Engineer: The target is a RidA family protein from Pseudomonadota, and the binder is an antibody Fv.

Target sequence: MNKQHSTGIAEHVGRYADAVEAPAGSRWLYTAGTPGMRADGTLPSDITGQTELAWSNIMTALDKAGMTAADIVKMTHYLVNPADLAACVAVRSRVLGELRPASMLMVVAALPRPDFLVEVEVVAARAAT

Starting design: VH: QVQLVQSGAEVKKPGASVKVSCKGSGYIIKDYFTHWVRQAPGQRLEWIGEINPSFRTRKYNQKFKGRVTLTVDISASTAYMELSSLRSEDTAVYYCARELLIGEHVFFDIWGQGTLVTVSS VL: DVVMTQSPLSLPVTPGEPASISCRSSQSLENGLIPAQLNWYLQKPGQSPQLLIYGVSNRASGVPDRFSGSGSGTDFTLKISRVEAEDVGVYYCMQMNHSPYTFGQGTKVEIK

Predicted complex (target, then binder):
């Protein structure tokens, strides 16, 4: 089971863990940067829709690896517009509920395509059984 | 037109189970949280739980721990709430509701018409 | 669990006059980047609840501008600037910041 560690910082900032430690011998999943894209290559025009689809795509990747959101140790959100931060965090909160992976959230100058408002990547770990 | 249509009223004995259906039309049910809320006679609304297939989320109010199961049949566009080990205090109107997220705000935009479940000997 | 407390529980009103309903939470509804998820619902007699206000102060589609919401932290208010006969029913505040999500007791608004 992955173990959360506190440095006392996250409690002042948001709903995530300061650090997450995976046990020795864990199997690992690394997702690519994941846009809010449908299987047909189209995207919603708004930040909420894109963030929801990005997470749905991540859940699909976890399923295929026999993992769940509880196995996420680290998540990173990349946005292009500071005005989108609150909406992105609102989606994250609905997806994760009480789960608290380690988190990075940043606004970048651009993503690889101009229609990408967000990309999400996660690292997950599950103890060998 | 988005709507939620629930199954009809049920009368059950203590110790039985009930399964209430909630058919969603006009939207893709797997992509939204569906919530369940109940209202006992003369009482406040009480949240039971939530389910979102796209996020693999299934959460329950601890008050119902071990007695409630939420499922979604995606092909039938129908959410279900099953409540087991029924007691007389479970007599209530049971509602399904769709969650909508706009900007940073979450709320229930559409409610089903309600299903009366009566638990009596 | 976050306890939501409404005041008053019964509110008889004269048509055309203002009404105000208080909702207080047992803990803050604002945390980090997540705003207060404080919503108001109206349950008219014999009907399911319907959304009036979301996110403290945003009117739902089709809700008249005589309805307004305000507040922060633990204290929230719904105001009706001029009550009309169609406004009768039970008003509930609801919070979605802390699981389990919880409702206030309800405020029954009726014409006197």
């Amino acid at each position: 089971m992955n173990k959360q560690h506190s440095t006392g910082i996250a409690e002042h900032v948001g709903r995530y863990a300061d650090a997450v430690e995976a046990p020795a011998g864990s199997r690992w999943l690394y997702t690519a940067g994941t846009p809010g894209m449908r299987a047909d290559g189209t995207l919603p025009s708004d930040i909420t829709g894109q963030t929801e689809l990005a997470w749905s795509n991540i859940m699909t990747a976890l399923d295929k690896a026999g993992m769940t959101a509880a196995d996420i140790v680290k998540m990173t959100h990349y946005l292009v517009n500071p005005a989108d931060l609150a909406a992105c965090v609102a989606v994250r909160s609905r997806v994760l509920g009480e789960l608290r992976p380690a988190s990075m959230l940043m606004v970048v100058a651009a993503l690889p395509r101009p229609d990408f408002l967000v990309e999400v990547e996660v690292v997950a770990a599950r103890a060998a059984t | 037109q988005v709507q939620l249509v629930q199954s009809g009223a049920e009368v059950k004995k203590p110790g039985a189970s009930v399964k209430v259906s909630c058919k969603g039309s006009g939207y893709i049910i797997k992509d939204y949280f569906t919530h369940w809320v109940r209202q006992a006679p003369g009482q406040r609304l009480e949240w039971i739980g939530e389910i979102n297939p796209s996020f693999r989320t299934r959460k329950y109010n601890q008050k119902f721990k071990g007695r409630v199961t939420l499922t979604v049949d995606i092909s039938a566009s129908t959410a279900y709430m099953e409540l087991s080990s029924l007691r007389s205090e479970d007599t209530a109107v049971y509602y399904c509701a769709r969650e909508l997220l706009i900007g940073e705000h979450v709320f229930f935009d559409i409610w089903g018409q309600g299903t009366l479940v009566t638990v009596s000997s | 669990d976050v306890v939501m407390t409404q005041s008053p529980l019964s509110l008889p009103v004269t048509p055309g006059e203002p009404a105000s309903i208080s909702c207080r939470s047992s803990q803050s509804l604002e945390n980090g980047l997540i705003p207060a998820q404080l919503n108001w619902y109206l349950q008219k007699p014999g009907q399911s609840p319907q959304l009036l206000i979301y996110g403290v102060s945003n009117r739902a589609s089709g809700v008249p501008d005589r309805f307004s919401g305000s507040g922060s932290g633990t204290d929230f208010t719904l105001k009706i600037s001029r009550v009309e006969a169609e406004d009768v029913g039970v008003y509930y505040c609801m919070q979605m910041n802390h699981s389990p999500y919880t409702f206030g007791q309800g405020t029954k608004v009726e014409i006197k």

Where does the antibody sit?

Analyst: On a mostly helical surface that includes target T48 to D63 and L85 to L96, with loop residues R15, G97 and E98 alongside. Numbering is sequential along each chain, and I mark antibody residues VH or VL. All structures and binding changes here come from a model's assessment of each variant's interface, so they are computed rather than measured.

Engineer: Each step builds on the best design so far, the parent. What does VH F33D/L101N do?

Analyst: In the parent, VH F33 rests against target R94, and VH L101 against target T48, A90 and V91. The pair is predicted to be strongly deleterious. No reliable binding pose emerges. Losing hydrophobic contact is a likely cause, though the two mutations can't be separated.

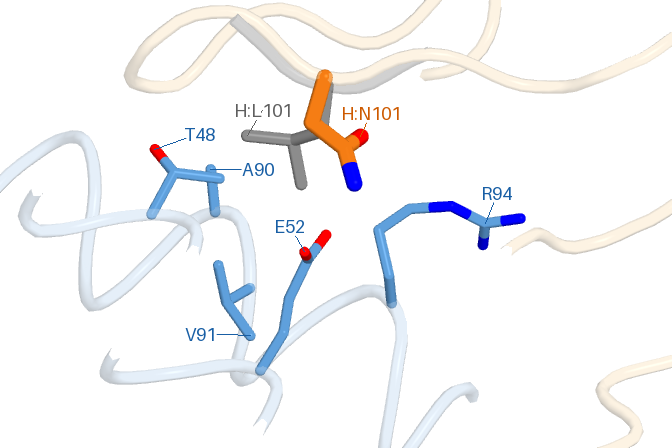
VH L101N is overlaid on the parent's pose near target T48, E52, A90, V91 and R94, with the old side chain gray, the new one orange and the target blue. The close-ups each come from a single predicted structure, whose polar contacts are dashed; some don't hold up in repeat predictions, and the text doesn't count them.

Engineer: What about VH S54F?

Analyst: This CDR-H2 serine only grazes target S56 and M59. Phenylalanine is predicted to be strongly deleterious. The model can't place the antibody with confidence, perhaps because the ring needs more room than this position offers.

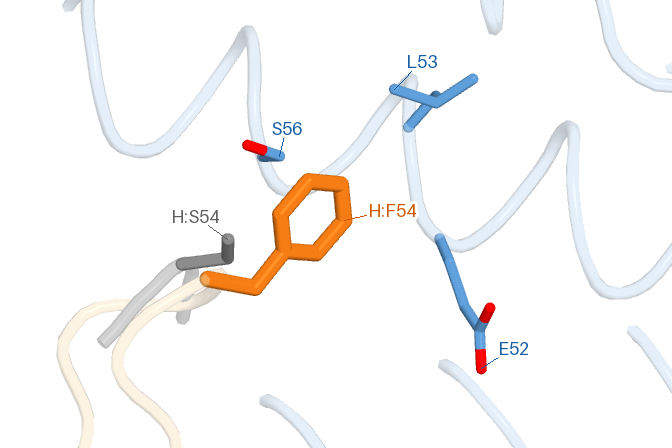
VH S54F is shown with target E52, L53 and S56.

Engineer: And VH L101Y?

Analyst: The leucine, in CDR-H3, covers target T48, A90 and V91. Replacing it with tyrosine is predicted to be strongly deleterious. There is no trustworthy pose to inspect, but a rigid ring with a polar tip may fit this largely nonpolar patch poorly.

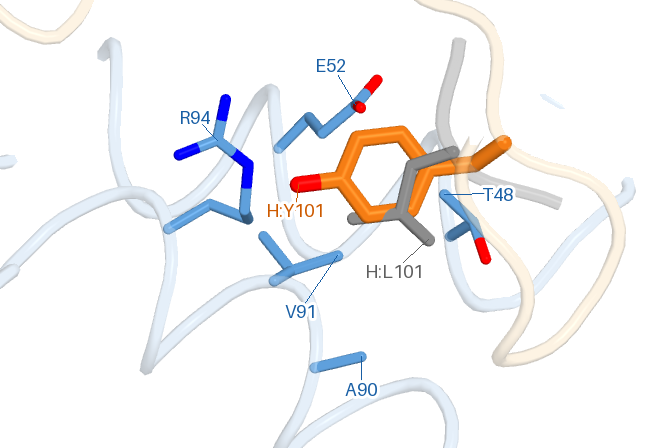
VH L101Y is shown with target T48, E52, A90, V91 and R94.

Engineer: How does VH S54P/F55Y fare?

Analyst: VH S54 skims target S56 and M59, while VH F55 lies against target E52 and V95. Together the mutations are predicted to be strongly deleterious, and the pose becomes uncertain. Proline could distort the loop, or the added hydroxyl could be hard to accommodate.

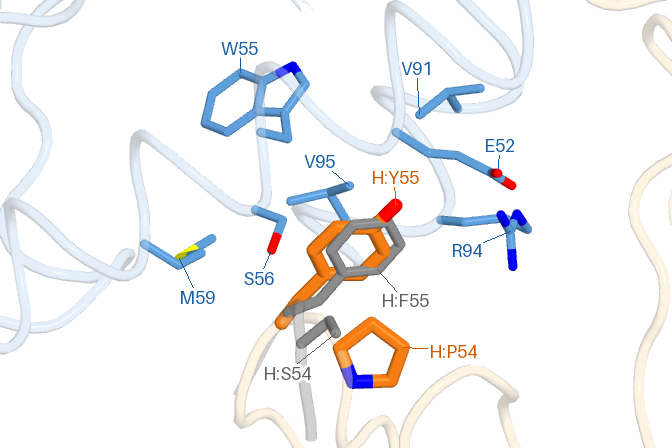
VH S54P/F55Y is shown with target E52, W55, S56, M59 and V95.

Engineer: What happens with VH L101M?

Analyst: Again the leucine starts against target T48, A90 and V91. Methionine is predicted to be beneficial, and this variant becomes the parent. It keeps those contacts and also reaches target R94, probably because its flexible, unbranched chain can follow the surface. Elsewhere, VH E104 gains contact with target A87, VH E99 loses its packing against target R94, and VL N97 loses a backbone hydrogen bond to target R15.

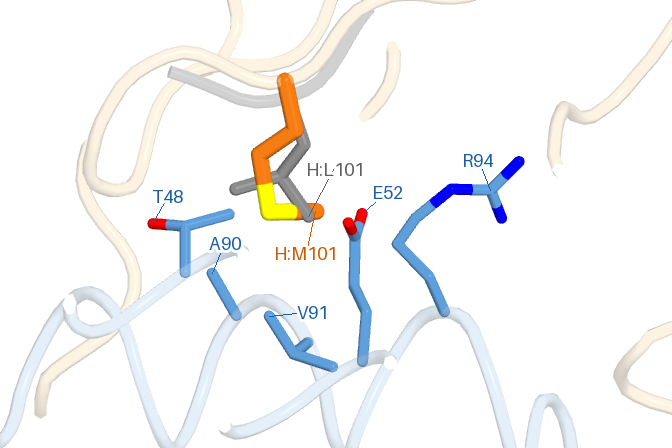
VH L101M is shown with target T48, E52, A90, V91 and R94.

Engineer: And VH S54I?

Analyst: The serine still just brushes target S56 and M59. This step is predicted to be strongly deleterious. Isoleucine settles against target S56, but VH R56 loses its contact with target M59, and VH E104 its contact with target A87. Extra bulk here may shift the wider interface, so a local gain can cost more elsewhere.

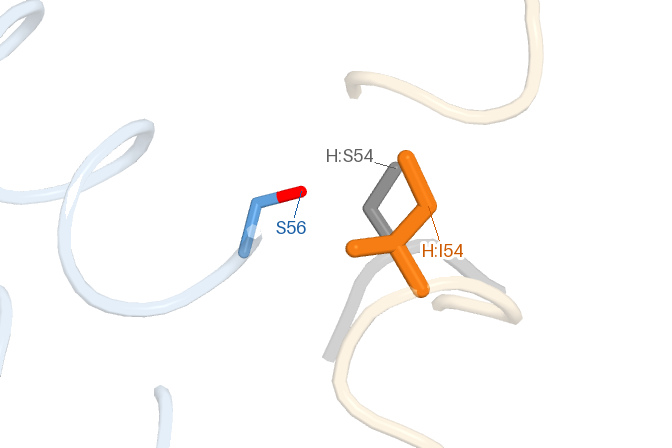
VH S54I is shown with target S56.

Engineer: What does VL Y101H change?

Analyst: This CDR-L3 tyrosine hydrogen-bonds to target R94. The mutation is predicted to be neutral, so the parent stays. Histidine hardly reaches the arginine, which suggests the bond is dispensable, perhaps because VH E50 and VH E99 already form salt bridges to it.

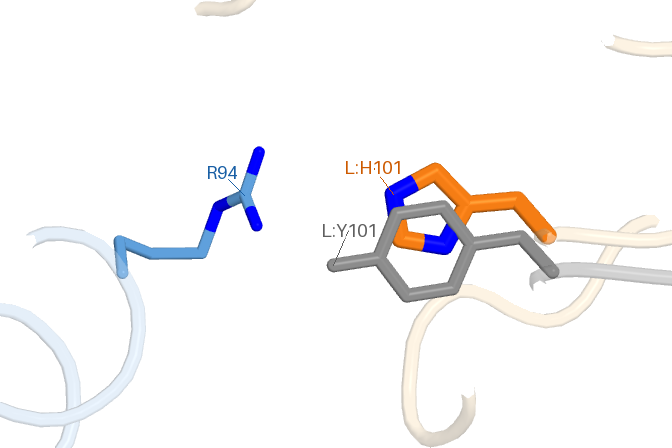
VL Y101H is shown with target R94.

Engineer: How about VH S54H/G103Y?

Analyst: VH S54 lightly touches target S56 and M59, and VH G103 makes a backbone hydrogen bond to target T48. The combination is predicted to be strongly deleterious and yields no dependable pose. Both mutations put rings in place of small residues, so either could crowd the interface.

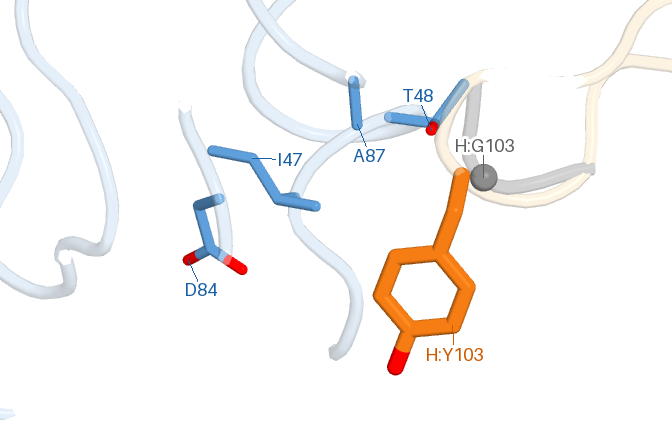
VH G103Y is shown with target I47, T48, D84 and A87.

Engineer: And VH S54K/VL I34R?

Analyst: VH S54 sits at the fringe of target S56 and M59, while VL I34, in CDR-L1, leans on target V89. This pair is predicted to be strongly deleterious, with no clear placement of the antibody. Lysine may be too large, or the new arginine may be unwelcome near target V89 and the positively charged R15.

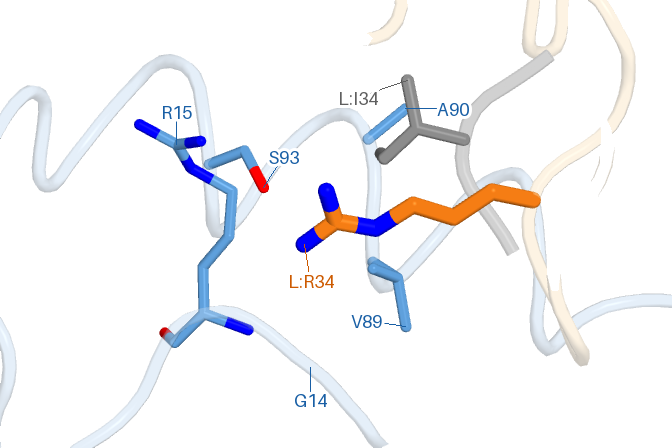
VL I34R is shown with target G14, R15, V89, A90 and S93.

Engineer: What does VH R56Q do?

Analyst: The CDR-H2 arginine lies along target M59 and forms a salt bridge with target D63. Glutamine is predicted to be strongly deleterious. The pose is unreliable, and the likely reason is that a shorter, uncharged side chain can't replace that charge pair.

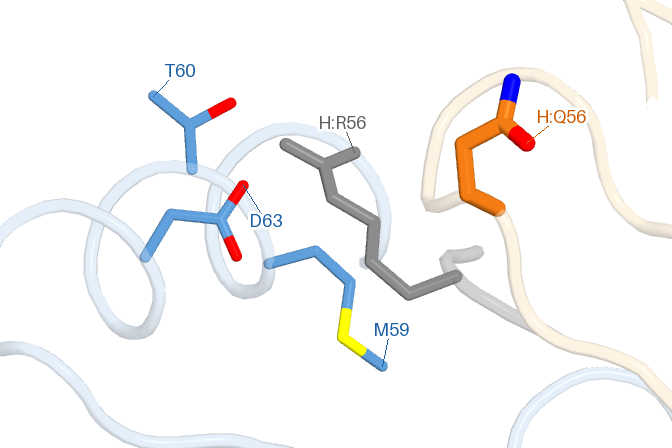
VH R56Q is overlaid on the parent's pose near target M59, T60 and D63.

Engineer: What about VH E104P/VL P35V?

Analyst: VH E104 contacts target A86 and A87, while VL P35 has no consistent partner. The step is predicted to be beneficial, and both mutations enter the parent. The new proline keeps both alanine contacts, and the valine just reaches target A86. VL I34 moves from target V89 to R15, and VL N97 regains its backbone hydrogen bond to that arginine. Proline may suit the alanines better than a charged glutamate does, or valine may let CDR-L1 resettle. Neither mutation can take the credit alone.

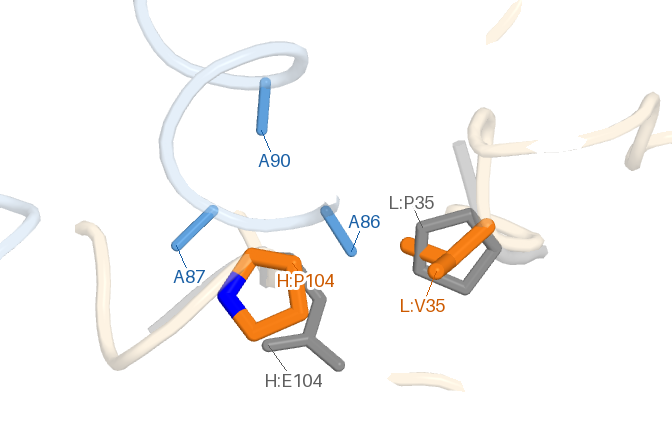
VH E104P/VL P35V is shown with target A86, A87 and A90.

Engineer: How does VH M101W/P104F compare?

Analyst: VH M101 spans target T48, A90, V91 and R94, and VH P104 covers target A86 and A87. Changing both is predicted to be strongly deleterious. No convincing pose results. The rings may be too bulky, which would agree with VH L101Y, although neither is tested alone.

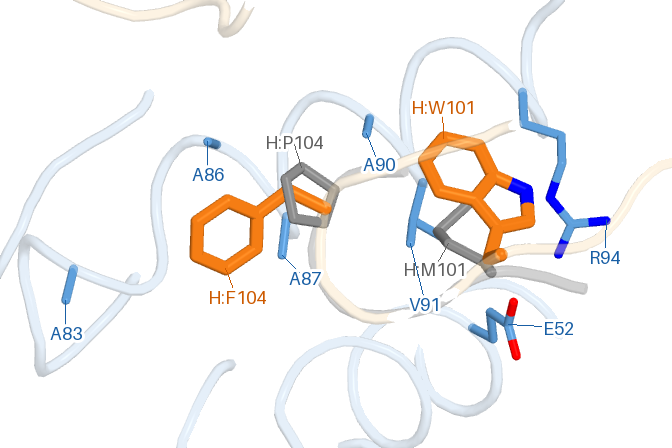
VH M101W/P104F is shown with target A86, A87, A90, V91 and R94.

Engineer: And VH N52S?

Analyst: This CDR-H2 asparagine makes no lasting contact with the target. Serine is predicted to be beneficial and is carried forward. It makes no lasting contact either, so the contacts don't explain the gain.

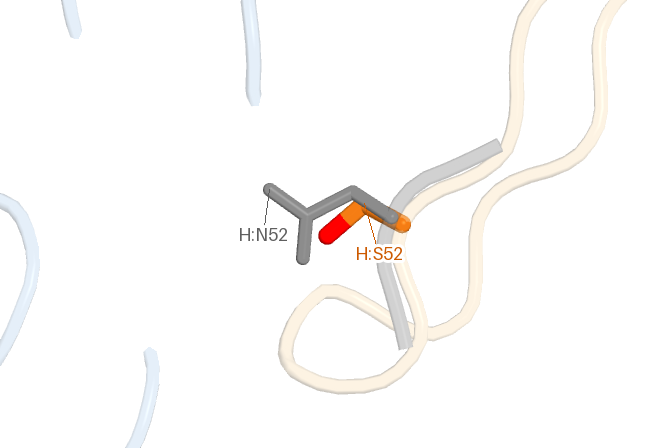
VH N52S is shown with no target residue close enough to draw.

Engineer: What happens with VH K59R?

Analyst: This CDR-H2 lysine forms a salt bridge with target E98 in the starting design, but in the current parent it only grazes target G97 and E98. Arginine is predicted to be beneficial and joins the parent. It hydrogen-bonds to the backbone of target R94 and V95, while VH F55 gains packing against target W55, and VH R56 against target D63. Arginine's broad head offers several hydrogen-bond donors, which probably outweighs bringing a positive charge near target R94.

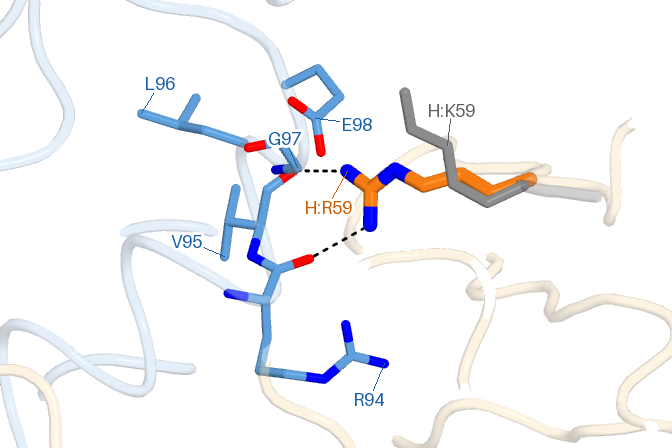
VH K59R is shown with target R94, V95, L96, G97 and E98.

Engineer: And VH M101G?

Analyst: The methionine lies across target T48, A90, V91 and R94. Glycine is predicted to be deleterious. It keeps only a faint touch on target T48, and VH F55 loses contact with target S56. Removing the side chain probably leaves the nonpolar patch uncovered.

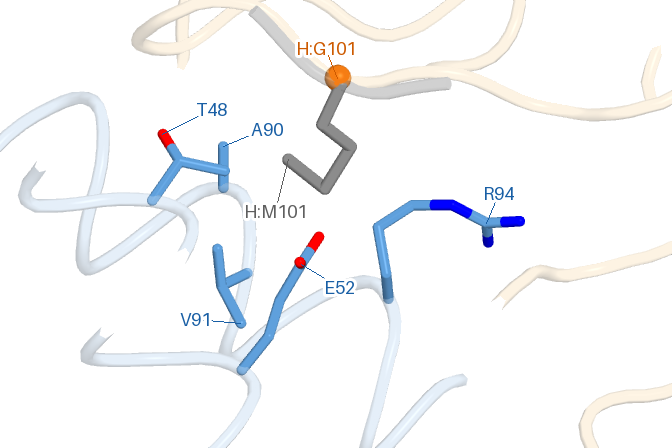
VH M101G is shown with target T48, E52, A90, V91 and R94.

Engineer: Which design ranks highest overall?

Analyst: The one carrying VH N52S/K59R/L101M/E104P and VL P35V. Its predicted binding is far better than the starting design's, and its interface is modelled with confidence.

Its sequence is: VH: QVQLVQSGAEVKKPGASVKVSCKGSGYIIKDYFTHWVRQAPGQRLEWIGEISPSFRTRRYNQKFKGRVTLTVDISASTAYMELSSLRSEDTAVYYCARELMIGPHVFFDIWGQGTLVTVSS VL: DVVMTQSPLSLPVTPGEPASISCRSSQSLENGLIVAQLNWYLQKPGQSPQLLIYGVSNRASGVPDRFSGSGSGTDFTLKISRVEAEDVGVYYCMQMNHSPYTFGQGTKVEIK

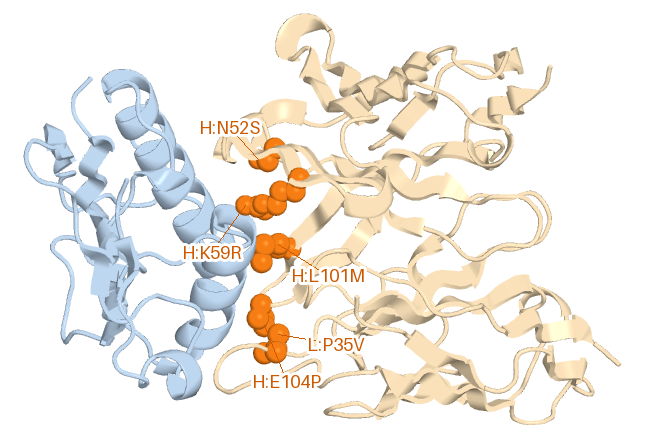
The whole complex shows the target in pale blue and the antibody in pale orange, with side chains that differ from the start as orange spheres.

Engineer: So what does this target want from a binder?

Analyst: The predictions favor surrounding target R94 with acidic residues at VH 50 and 99 and packing from VH F33, M101 and V106, while the hydrogen bond from VL Y101 seems optional. At VH 101 they prefer a flexible hydrophobic chain, with methionine ahead of leucine.

In CDR-H2 they favor arginine at VH 56 to pair with target D63, arginine at VH 59 to reach the target backbone, and serine at VH 52 and 54. The best model also keeps VH F55 against the helices and VH G103 bonded to target T48. Proline at VH 104 and valine at VL 35 are favored as a pair.

The predictions argue against bulk at VH 54, losing the charge at VH 56, and tyrosine or glycine at VH 101. The other unfavorable mutations appear only in pairs, so the case against each is less certain.